Side-chain swaps in a nanobody designed against a DeoR family regulator

Target, a DeoR family transcriptional regulator from Burkholderiales: MRTRSAALAVNERQRKILERLMEAGDGGFLGGMTADKYSKITGASKATATRDLADLLQKDLLLVEGVGKATRYVVNVAGWNGTPG

Starting nanobody: EVQLLESGGGLVQAGDSLRLSCAASGRTSRILKTGWFRQAPGKEREFVAAIKVIDGGTYYADSVKGRFTISRDNAKNTVYLQMNSLKPEDTAIYYCAAKVLRIDPETNFVELLDYWGQGTQVTVSS

A model of the two together, with the target as the first chain:
């Protein structure tokens, strides 16, 4: 039995980043993603990295953790619809 | 694609314990979290417990908190629900669920999908 959400389009840089975030073993998302790391991995400018990450946030594919310089992006694992909070 | 197989259900008496298992197979590296839901006859499916892959964080429905424990064996891709102090009200079909990130490299579409097992019956008699 399966239930699915609506599919969302991303660009190739964003796909690569999502795949990298998923490759980190059983722990998943150690260290999280930053704009600098995104830029290094994709070859994009920092401005492009920031826009790409903001787009992933808007699509609810990523969440932000930390504040200021400790800001990191992780894959969104928020609960099922109606999950007690 | 992910497949989930529940086991461990059965008939027990009030006050007994039971442990359910959920074995995941397929592209298990894409699983973000695993949880348990239950459905009693004539009722809507309700959330029971969940565990996140990334940090092992757990949360529980109020009705089971303190009695049920969810845990995960990363090496076996298996999640457990230890159910203690069972009550007749816990009688239901218990379903394992996994929230999975699916990435399509040809279309660059991304989905968050819920996969569900077939369910295992738990019956608690008084």
């Amino acid at each position: 039995m399966r239930t699915r959400s609506a599919a969302l389009a991303v660009n190739e840089r964003q796909r690569k980043i999502l795949e990298r975030l998923m490759e980190a073993g059983d722990g998943g998302f150690l260290g999280g993603m930053t704009a600098d790391k995104y830029s290094k991995i994709t070859g994009a400018s920092k401005a492009t990295a920031t826009r790409d990450l903001a787009d992933l946030l808007q699509k609810d594919l990523l969440l932000v953790e930390g504040v200021g310089k400790a800001t990191r992006y992780v894959v969104n694992v928020a609960g099922w619809n109606g999950t007690p909070g | 694609e992910v497949q989930l197989l529940e086991s461990g259900g059965g008939l027990v008496q009030a006050g007994d314990s039971l442990r359910l298992s959920c074995a995941a197979s397929g592209r298990t590296s894409r699983i973000l979290k695993t949880g348990w839901f239950r459905q009693a006859p004539g009722k809507e499916r309700e959330f029971v417990a969940a565990i996140k892959v990334i940090d092992g964080g757990t949360y529980y429905a109020d009705s089971v908190k303190g009695r049920f424990t969810i845990s995960r064996d990363n090496a076996k891709n298996t999640v457990y629900l230890q159910m203690n102090s069972l009550k007749p009200e816990d009688t239901a079909i218990y379903y394992c669920a996994a929230k999975v990130l699916r990435i399509d490299p040809e279309t660059n579409f991304v989905e968050l999908l819920d996969y569900w097992g077939q369910g295992t019956q738990v019956t608690v008699s008084s």

The site combined the target's N-terminal stretch, a helix bearing Arg15, Leu18, Glu19 and Met22, and a hydrophobic patch around Val77 and Trp80. The binder's CDR3 loop followed the N-terminal stretch through backbone hydrogen bonds and rested against the helix, while framework and loop side chains surrounded target Trp80. All structures and outcomes described here are model predictions, and none was checked by experiment. Numbering is sequential along each chain and follows no antibody scheme.

Trial 1, Ser29Gly/Thr34Ala/Val110Thr/Glu111Thr, gave a poorer predicted binder than the starting design, which remained the running best. The variant could not be placed reliably on the target. Binder Val110 had nestled among target Val10, Leu18 and Leu61, where threonine's hydroxyl might be costly to bury, but this swap was not separated from the other three.

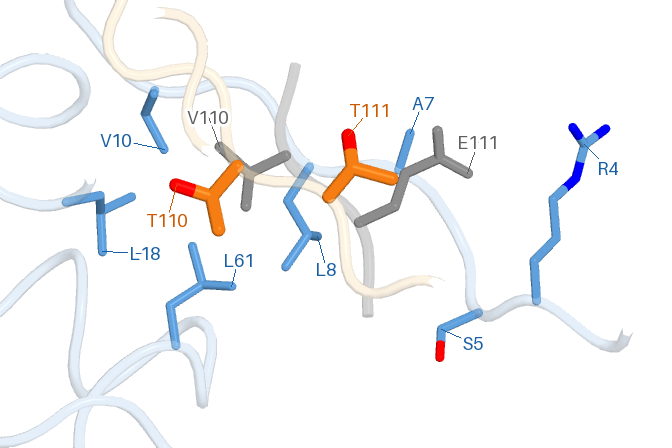
Val110Thr/Glu111Thr overlaid on the earlier design's pose near target Ala7, Val10, Leu18 and Leu61, with old side chains gray, new ones orange and target residues blue. Throughout, dashed lines are the polar contacts of just the one model drawn; the description keeps to bonds found in a majority of the models.

In trial 2, Lys99Met was predicted to boost binding and entered the running best. The CDR3 lysine had lain against target Trp80; methionine kept that contact and also reached Val77 and Arg4. An uncharged, flexible chain probably suited this largely nonpolar spot better. The backbone pairing nearby also shifted, with binder Asp114 moving from target Thr3 to Arg2.

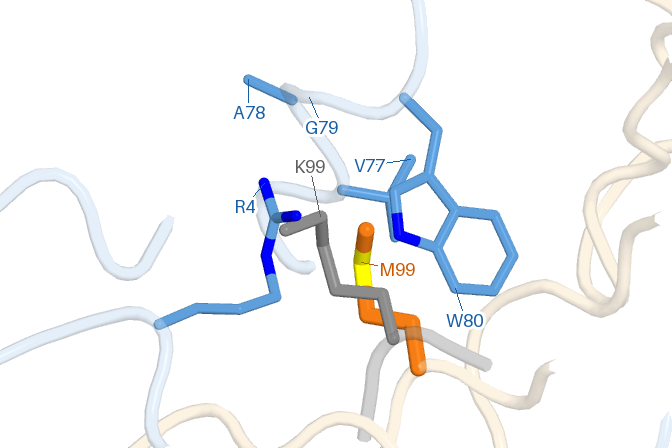
Lys99Met with target Arg4, Val77 and Trp80.

Ala98Phe, in trial 3, left predicted binding about the same and was not kept. Both side chains at this CDR3 position only grazed target Trp80, so the added ring apparently found little to engage.

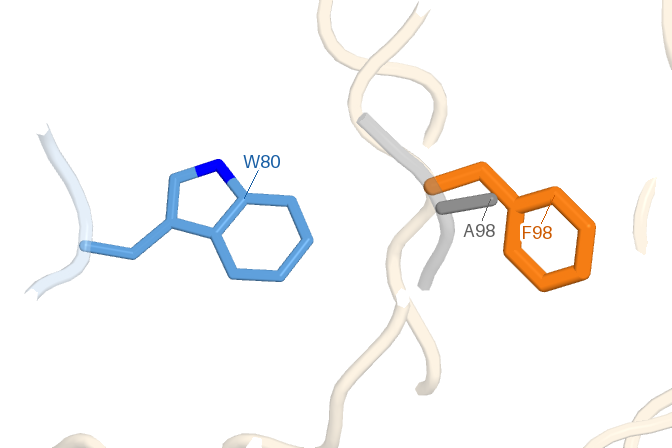
Ala98Phe beside target Trp80.

The calculation disfavored Asp114Gln in trial 4, and it was dropped. This CDR3 aspartate had formed salt bridges with target Arg2 and Arg4. Glutamine hydrogen-bonded to target Trp80 and Asn81 instead, and its backbone paired with Thr3. The neutral hydrogen bonds seemingly did not compensate for the lost charge pairing.

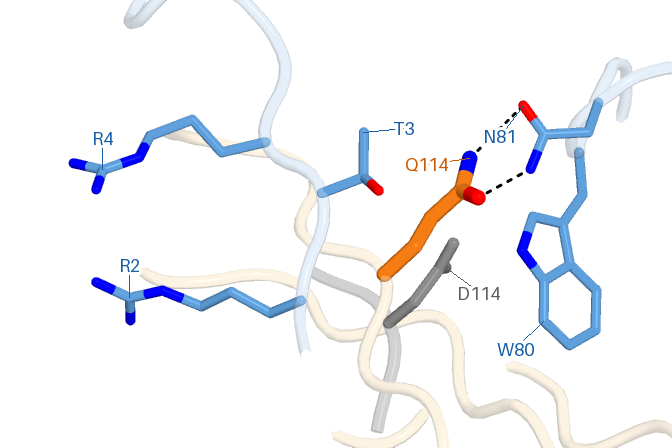
Asp114Gln with target Arg2, Thr3, Arg4, Trp80 and Asn81.

Trial 5, Val53Tyr/Asp114Ser, was predicted to diminish binding and was discarded. Neither residue at CDR2 position 53 made lasting contact with the target. Serine, like glutamine, hydrogen-bonded to target Trp80 but gave up the salt bridges. That parallel pointed to the missing negative charge, although a cost from the tyrosine could not be excluded.

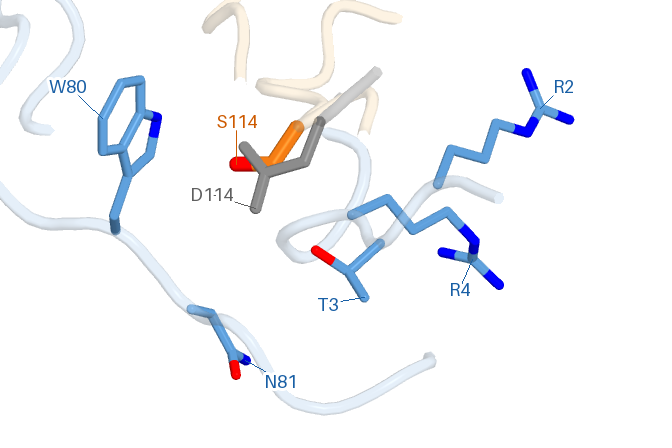
Asp114Ser with target Arg2, Thr3, Arg4 and Trp80.

In trial 6, Ala97Thr was predicted to be tolerated, without a gain that would change the running best. Threonine sat against target Trp80 as alanine had, while binder Tyr59 lost touch with target Thr83. The base of CDR3 appeared to have room for a slightly larger residue.

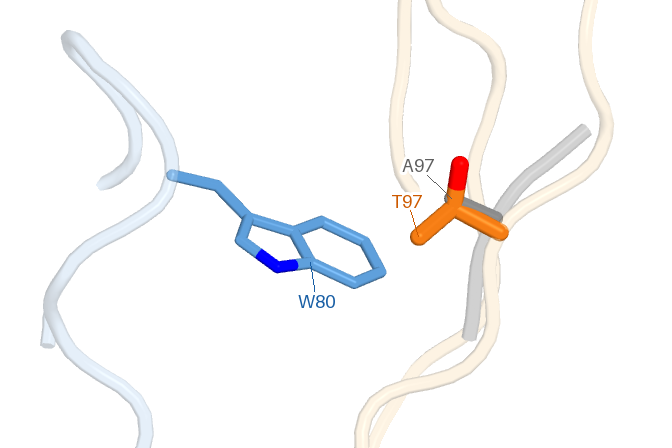
Ala97Thr beside target Trp80.

Arg30Ala/Ile31Leu/Leu32Gly/Leu112Asp, in trial 7, was predicted to be severely damaging and was set aside. No dependable binding geometry emerged. In CDR1, Arg30 had touched target Met22, and Leu32 had spanned Met22, Val75 and Val77; in CDR3, Leu112 had lain along target Arg4. Stripping the CDR1 side chains or introducing a charge at 112 could each have contributed.

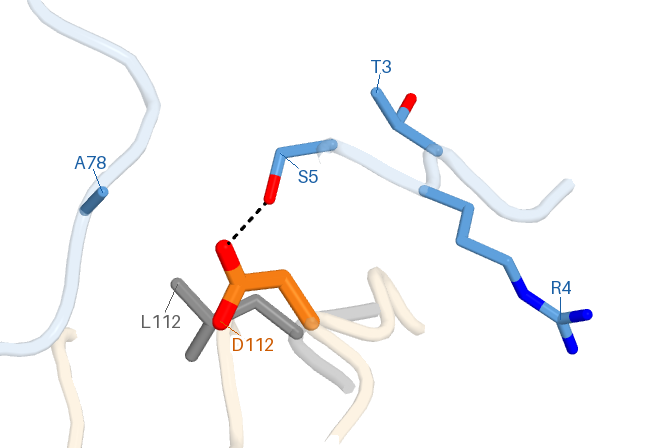
Leu112Asp with target Thr3, Arg4, Ser5 and Ala78.

Trial 8, Arg30Asn/Met99Arg/Phe109Leu/Leu113Tyr, produced a far poorer predicted binder, leaving the running best unchanged. Its placement was too uncertain to assign new contacts. Arginine restored a positive charge where binder Met99 had met target Arg4, Val77 and Trp80. This was a plausible liability given trial 2, but the four swaps could not be disentangled.

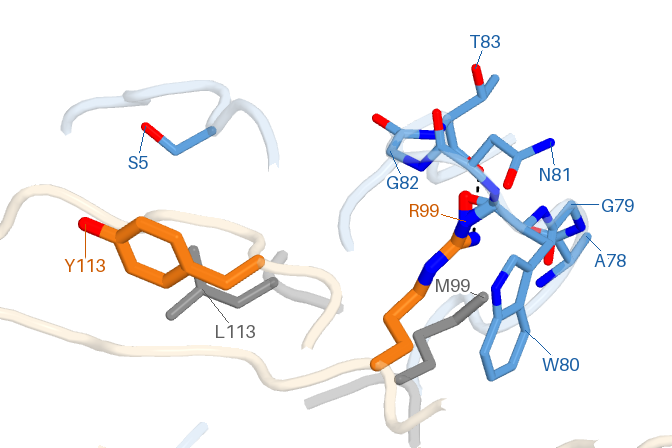
Met99Arg/Leu113Tyr with target Ser5, Ala78, Gly79 and Trp80.

In trial 9, Lys52Thr/Ala98Phe/Phe109Leu/Leu112Ile was favored by the calculation, and all four swaps were carried forward. The main partners stayed the same: binder Thr52 met target Val77, Leu109 met Ala7 and Ala9, and Ile112 met Arg4, though a hydrogen bond to Ser5 was lost. Binder Phe98 remained marginal. Framework residues Phe47 and Trp116 gained contact with target Gly82 and Arg2, respectively, while binder Arg45 approached the like-charged Arg2. These changes did not single out a cause.

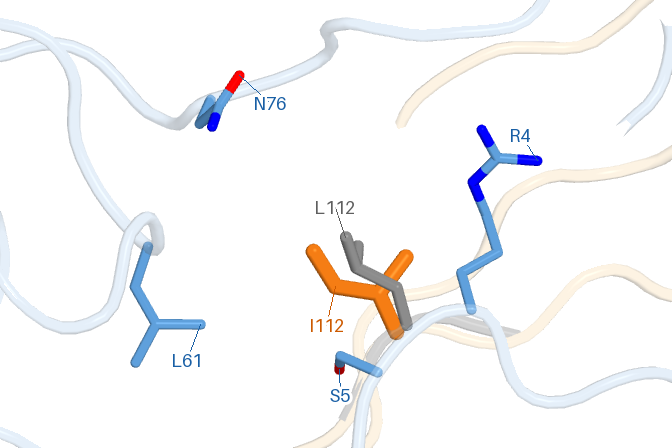
Leu112Ile with target Arg4, Ser5, Leu61 and Asn76.

Glu111Ala, in trial 10, was predicted to be advantageous and joined the running best. Glutamate had leaned on target Ala7, whereas alanine only brushed that stretch. Its neighbor, binder Ile112, now reached target Leu61 and Asn76, so the smaller residue may have let CDR3 settle more snugly. Binder Arg45 also moved away from target Arg2.

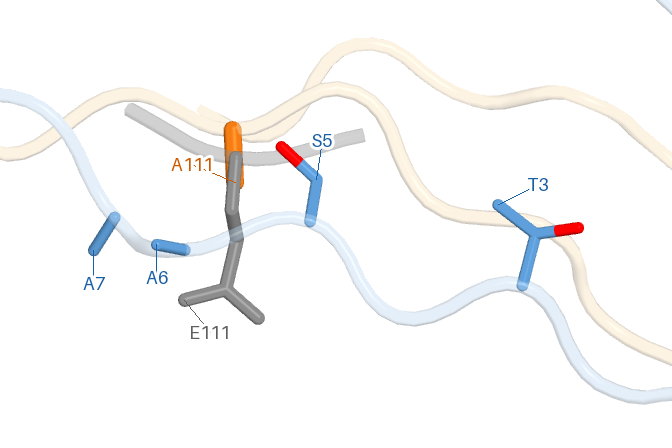
Glu111Ala with target Thr3, Ser5, Ala6 and Ala7.

Trial 11, Thr58Gln, made no appreciable difference to predicted binding and was not adopted. Neither residue at this CDR2 position held a target contact. Binder Arg45 returned to the vicinity of target Arg2, suggesting that this proximity mattered little.

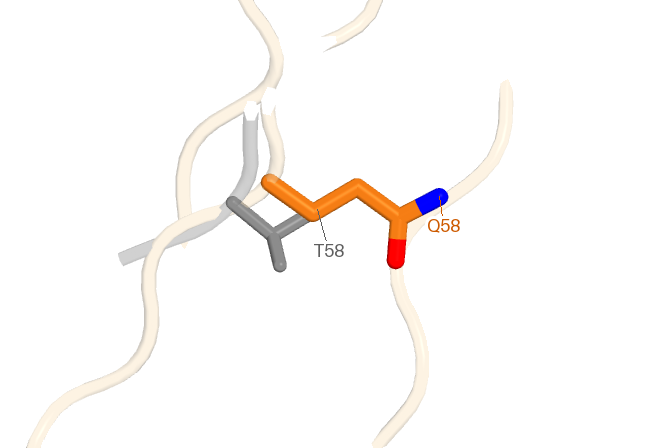
Thr58Gln, with no target residue near enough to be drawn.

In trial 12, Ile54Arg/Leu113Lys yielded a better predicted binder, which became the running best. In CDR2, Ile54 had touched target Gly27 and Gly28. Arginine instead extended along Phe29, Leu30 and Val74 and formed a salt bridge with Glu65, despite the nearby positive charge of target Arg72. Binder Leu32 and Val53 also gained contact with target Phe29. Binder Leu113 had only skimmed target Ser5, and lysine found no stable partner. Arginine's long stem and charged tip were therefore the likelier source of the gain, although neither swap was tried alone.

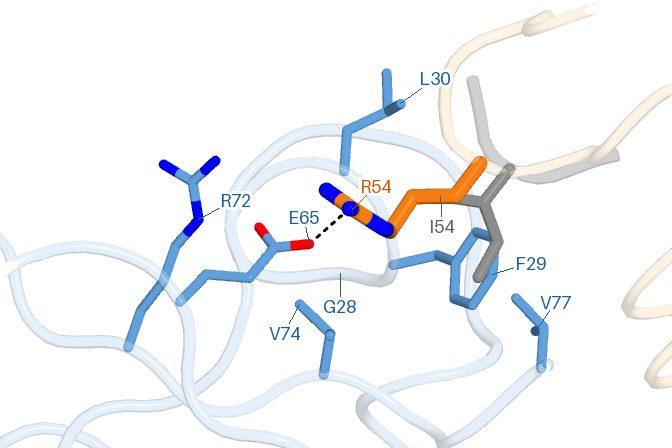
Ile54Arg with target Phe29, Leu30, Glu65, Arg72 and Val74.

Ile103Phe/Leu109Ile, in trial 13, was predicted to diminish binding sharply and was rejected. Binder Ile103 had fitted against Arg15, Leu18 and Glu19 on the target helix, and phenylalanine lost the Leu18 contact. Binder Ile109 kept target Ala7 and Ala9 and added Leu8, while binder Leu32 and Val53 parted from target Phe29. The bulky ring may have fitted the helix poorly, or branching near the backbone at 109 may have strained the loop.

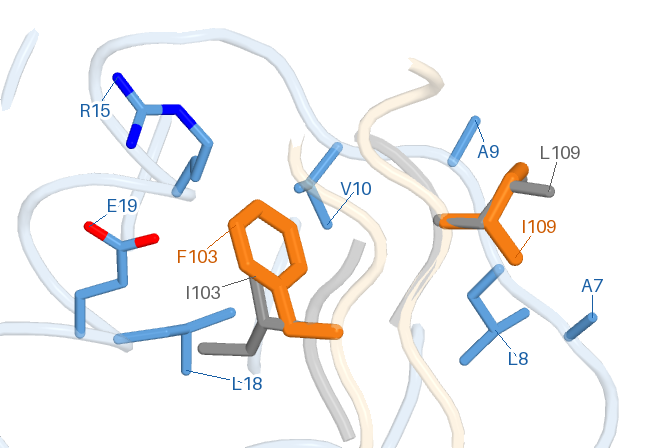
Ile103Phe/Leu109Ile with target Ala7, Leu8, Ala9, Arg15, Leu18 and Glu19.

Trial 14, Asp55Glu, was disfavored by the calculation and was not retained. The CDR2 aspartate had made only glancing contact with target Leu30, and glutamate made none that persisted. So small a change in contacts did not explain the result.

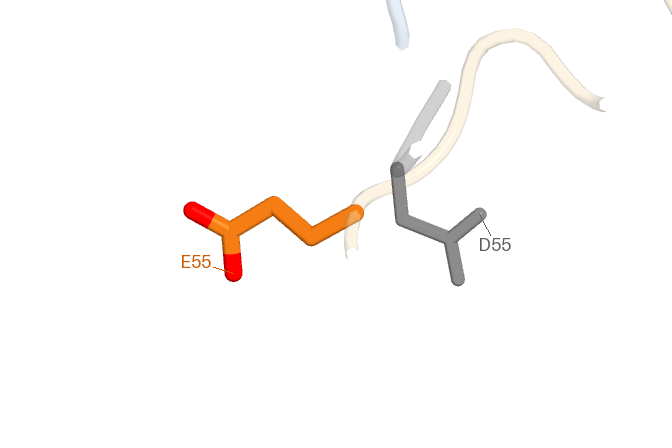
Asp55Glu, with no target residue near enough to be drawn.

In trial 15, Asp55Asn was predicted to be neutral, and aspartate stayed. Asparagine preserved the light touch on target Leu30. Together with the glutamate result, this suggested that side-chain length mattered more than charge here.

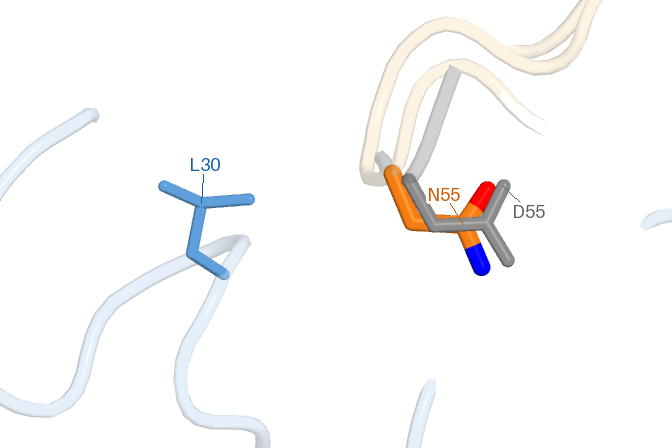
Asp55Asn beside target Leu30.

Arg30Leu, in trial 16, was predicted to be damaging, so the running best kept arginine. This CDR1 residue had rested on target Met22 while forming a salt bridge with Glu19. Leucine retained only the Met22 contact, making the lost ion pair the probable cause.

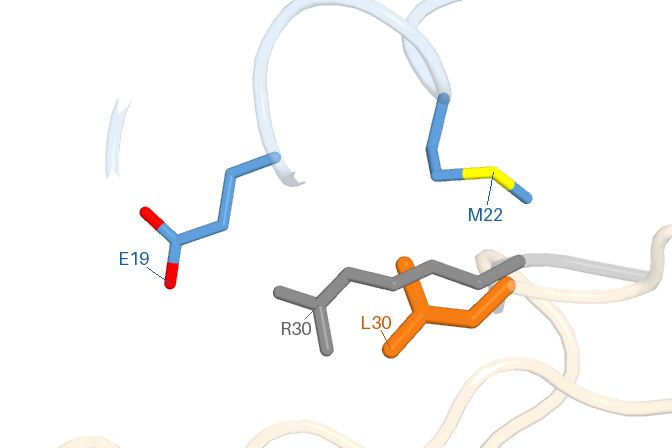
Binder Arg30Leu with target Glu19 and Met22.

The best design overall came from trial 12 and was a far better predicted binder than the start, with a confidently modelled interface. It carried Lys52Thr/Ile54Arg/Ala98Phe/Lys99Met/Phe109Leu/Glu111Ala/Leu112Ile/Leu113Lys.

Final nanobody: EVQLLESGGGLVQAGDSLRLSCAASGRTSRILKTGWFRQAPGKEREFVAAITVRDGGTYYADSVKGRFTISRDNAKNTVYLQMNSLKPEDTAIYYCAFMVLRIDPETNLVAIKDYWGQGTQVTVSS

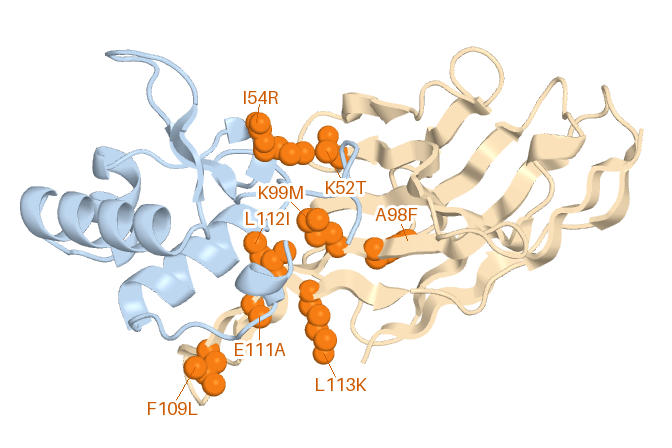
The whole final complex, with the target pale blue, the binder pale orange and side chains that differ from the start as orange spheres.

Overall, the predictions favored a nonpolar cradle for target Trp80, built from binder Phe37, Phe47, Ala50, Ala97 and Met99, with methionine preferred to a positive residue at 99. Along the target's N-terminal stretch, the favored design paired its backbone through binder Asn108, Val110 and Ile112, with hydrophobic side chains at 109, 110 and 112 and a small one at 111. Aliphatic binder residues Leu32, Leu101 and Ile103 covered the target helix and adjoining valines.

Around this core, the predictions favored arginine at binder position 30, facing target Glu19, and probably at 54, facing target Glu65. Aspartate was preferred at 114, although in the final model it engaged target Trp80 and no longer showed its earlier salt bridges. The calculation argued against neutral replacements at 30 and 114 and a longer side chain at 55. Glycine at 32, phenylalanine at 103, isoleucine at 109 and polar residues at 110 or 112 also warranted caution, though each was disfavored only in combination with other swaps.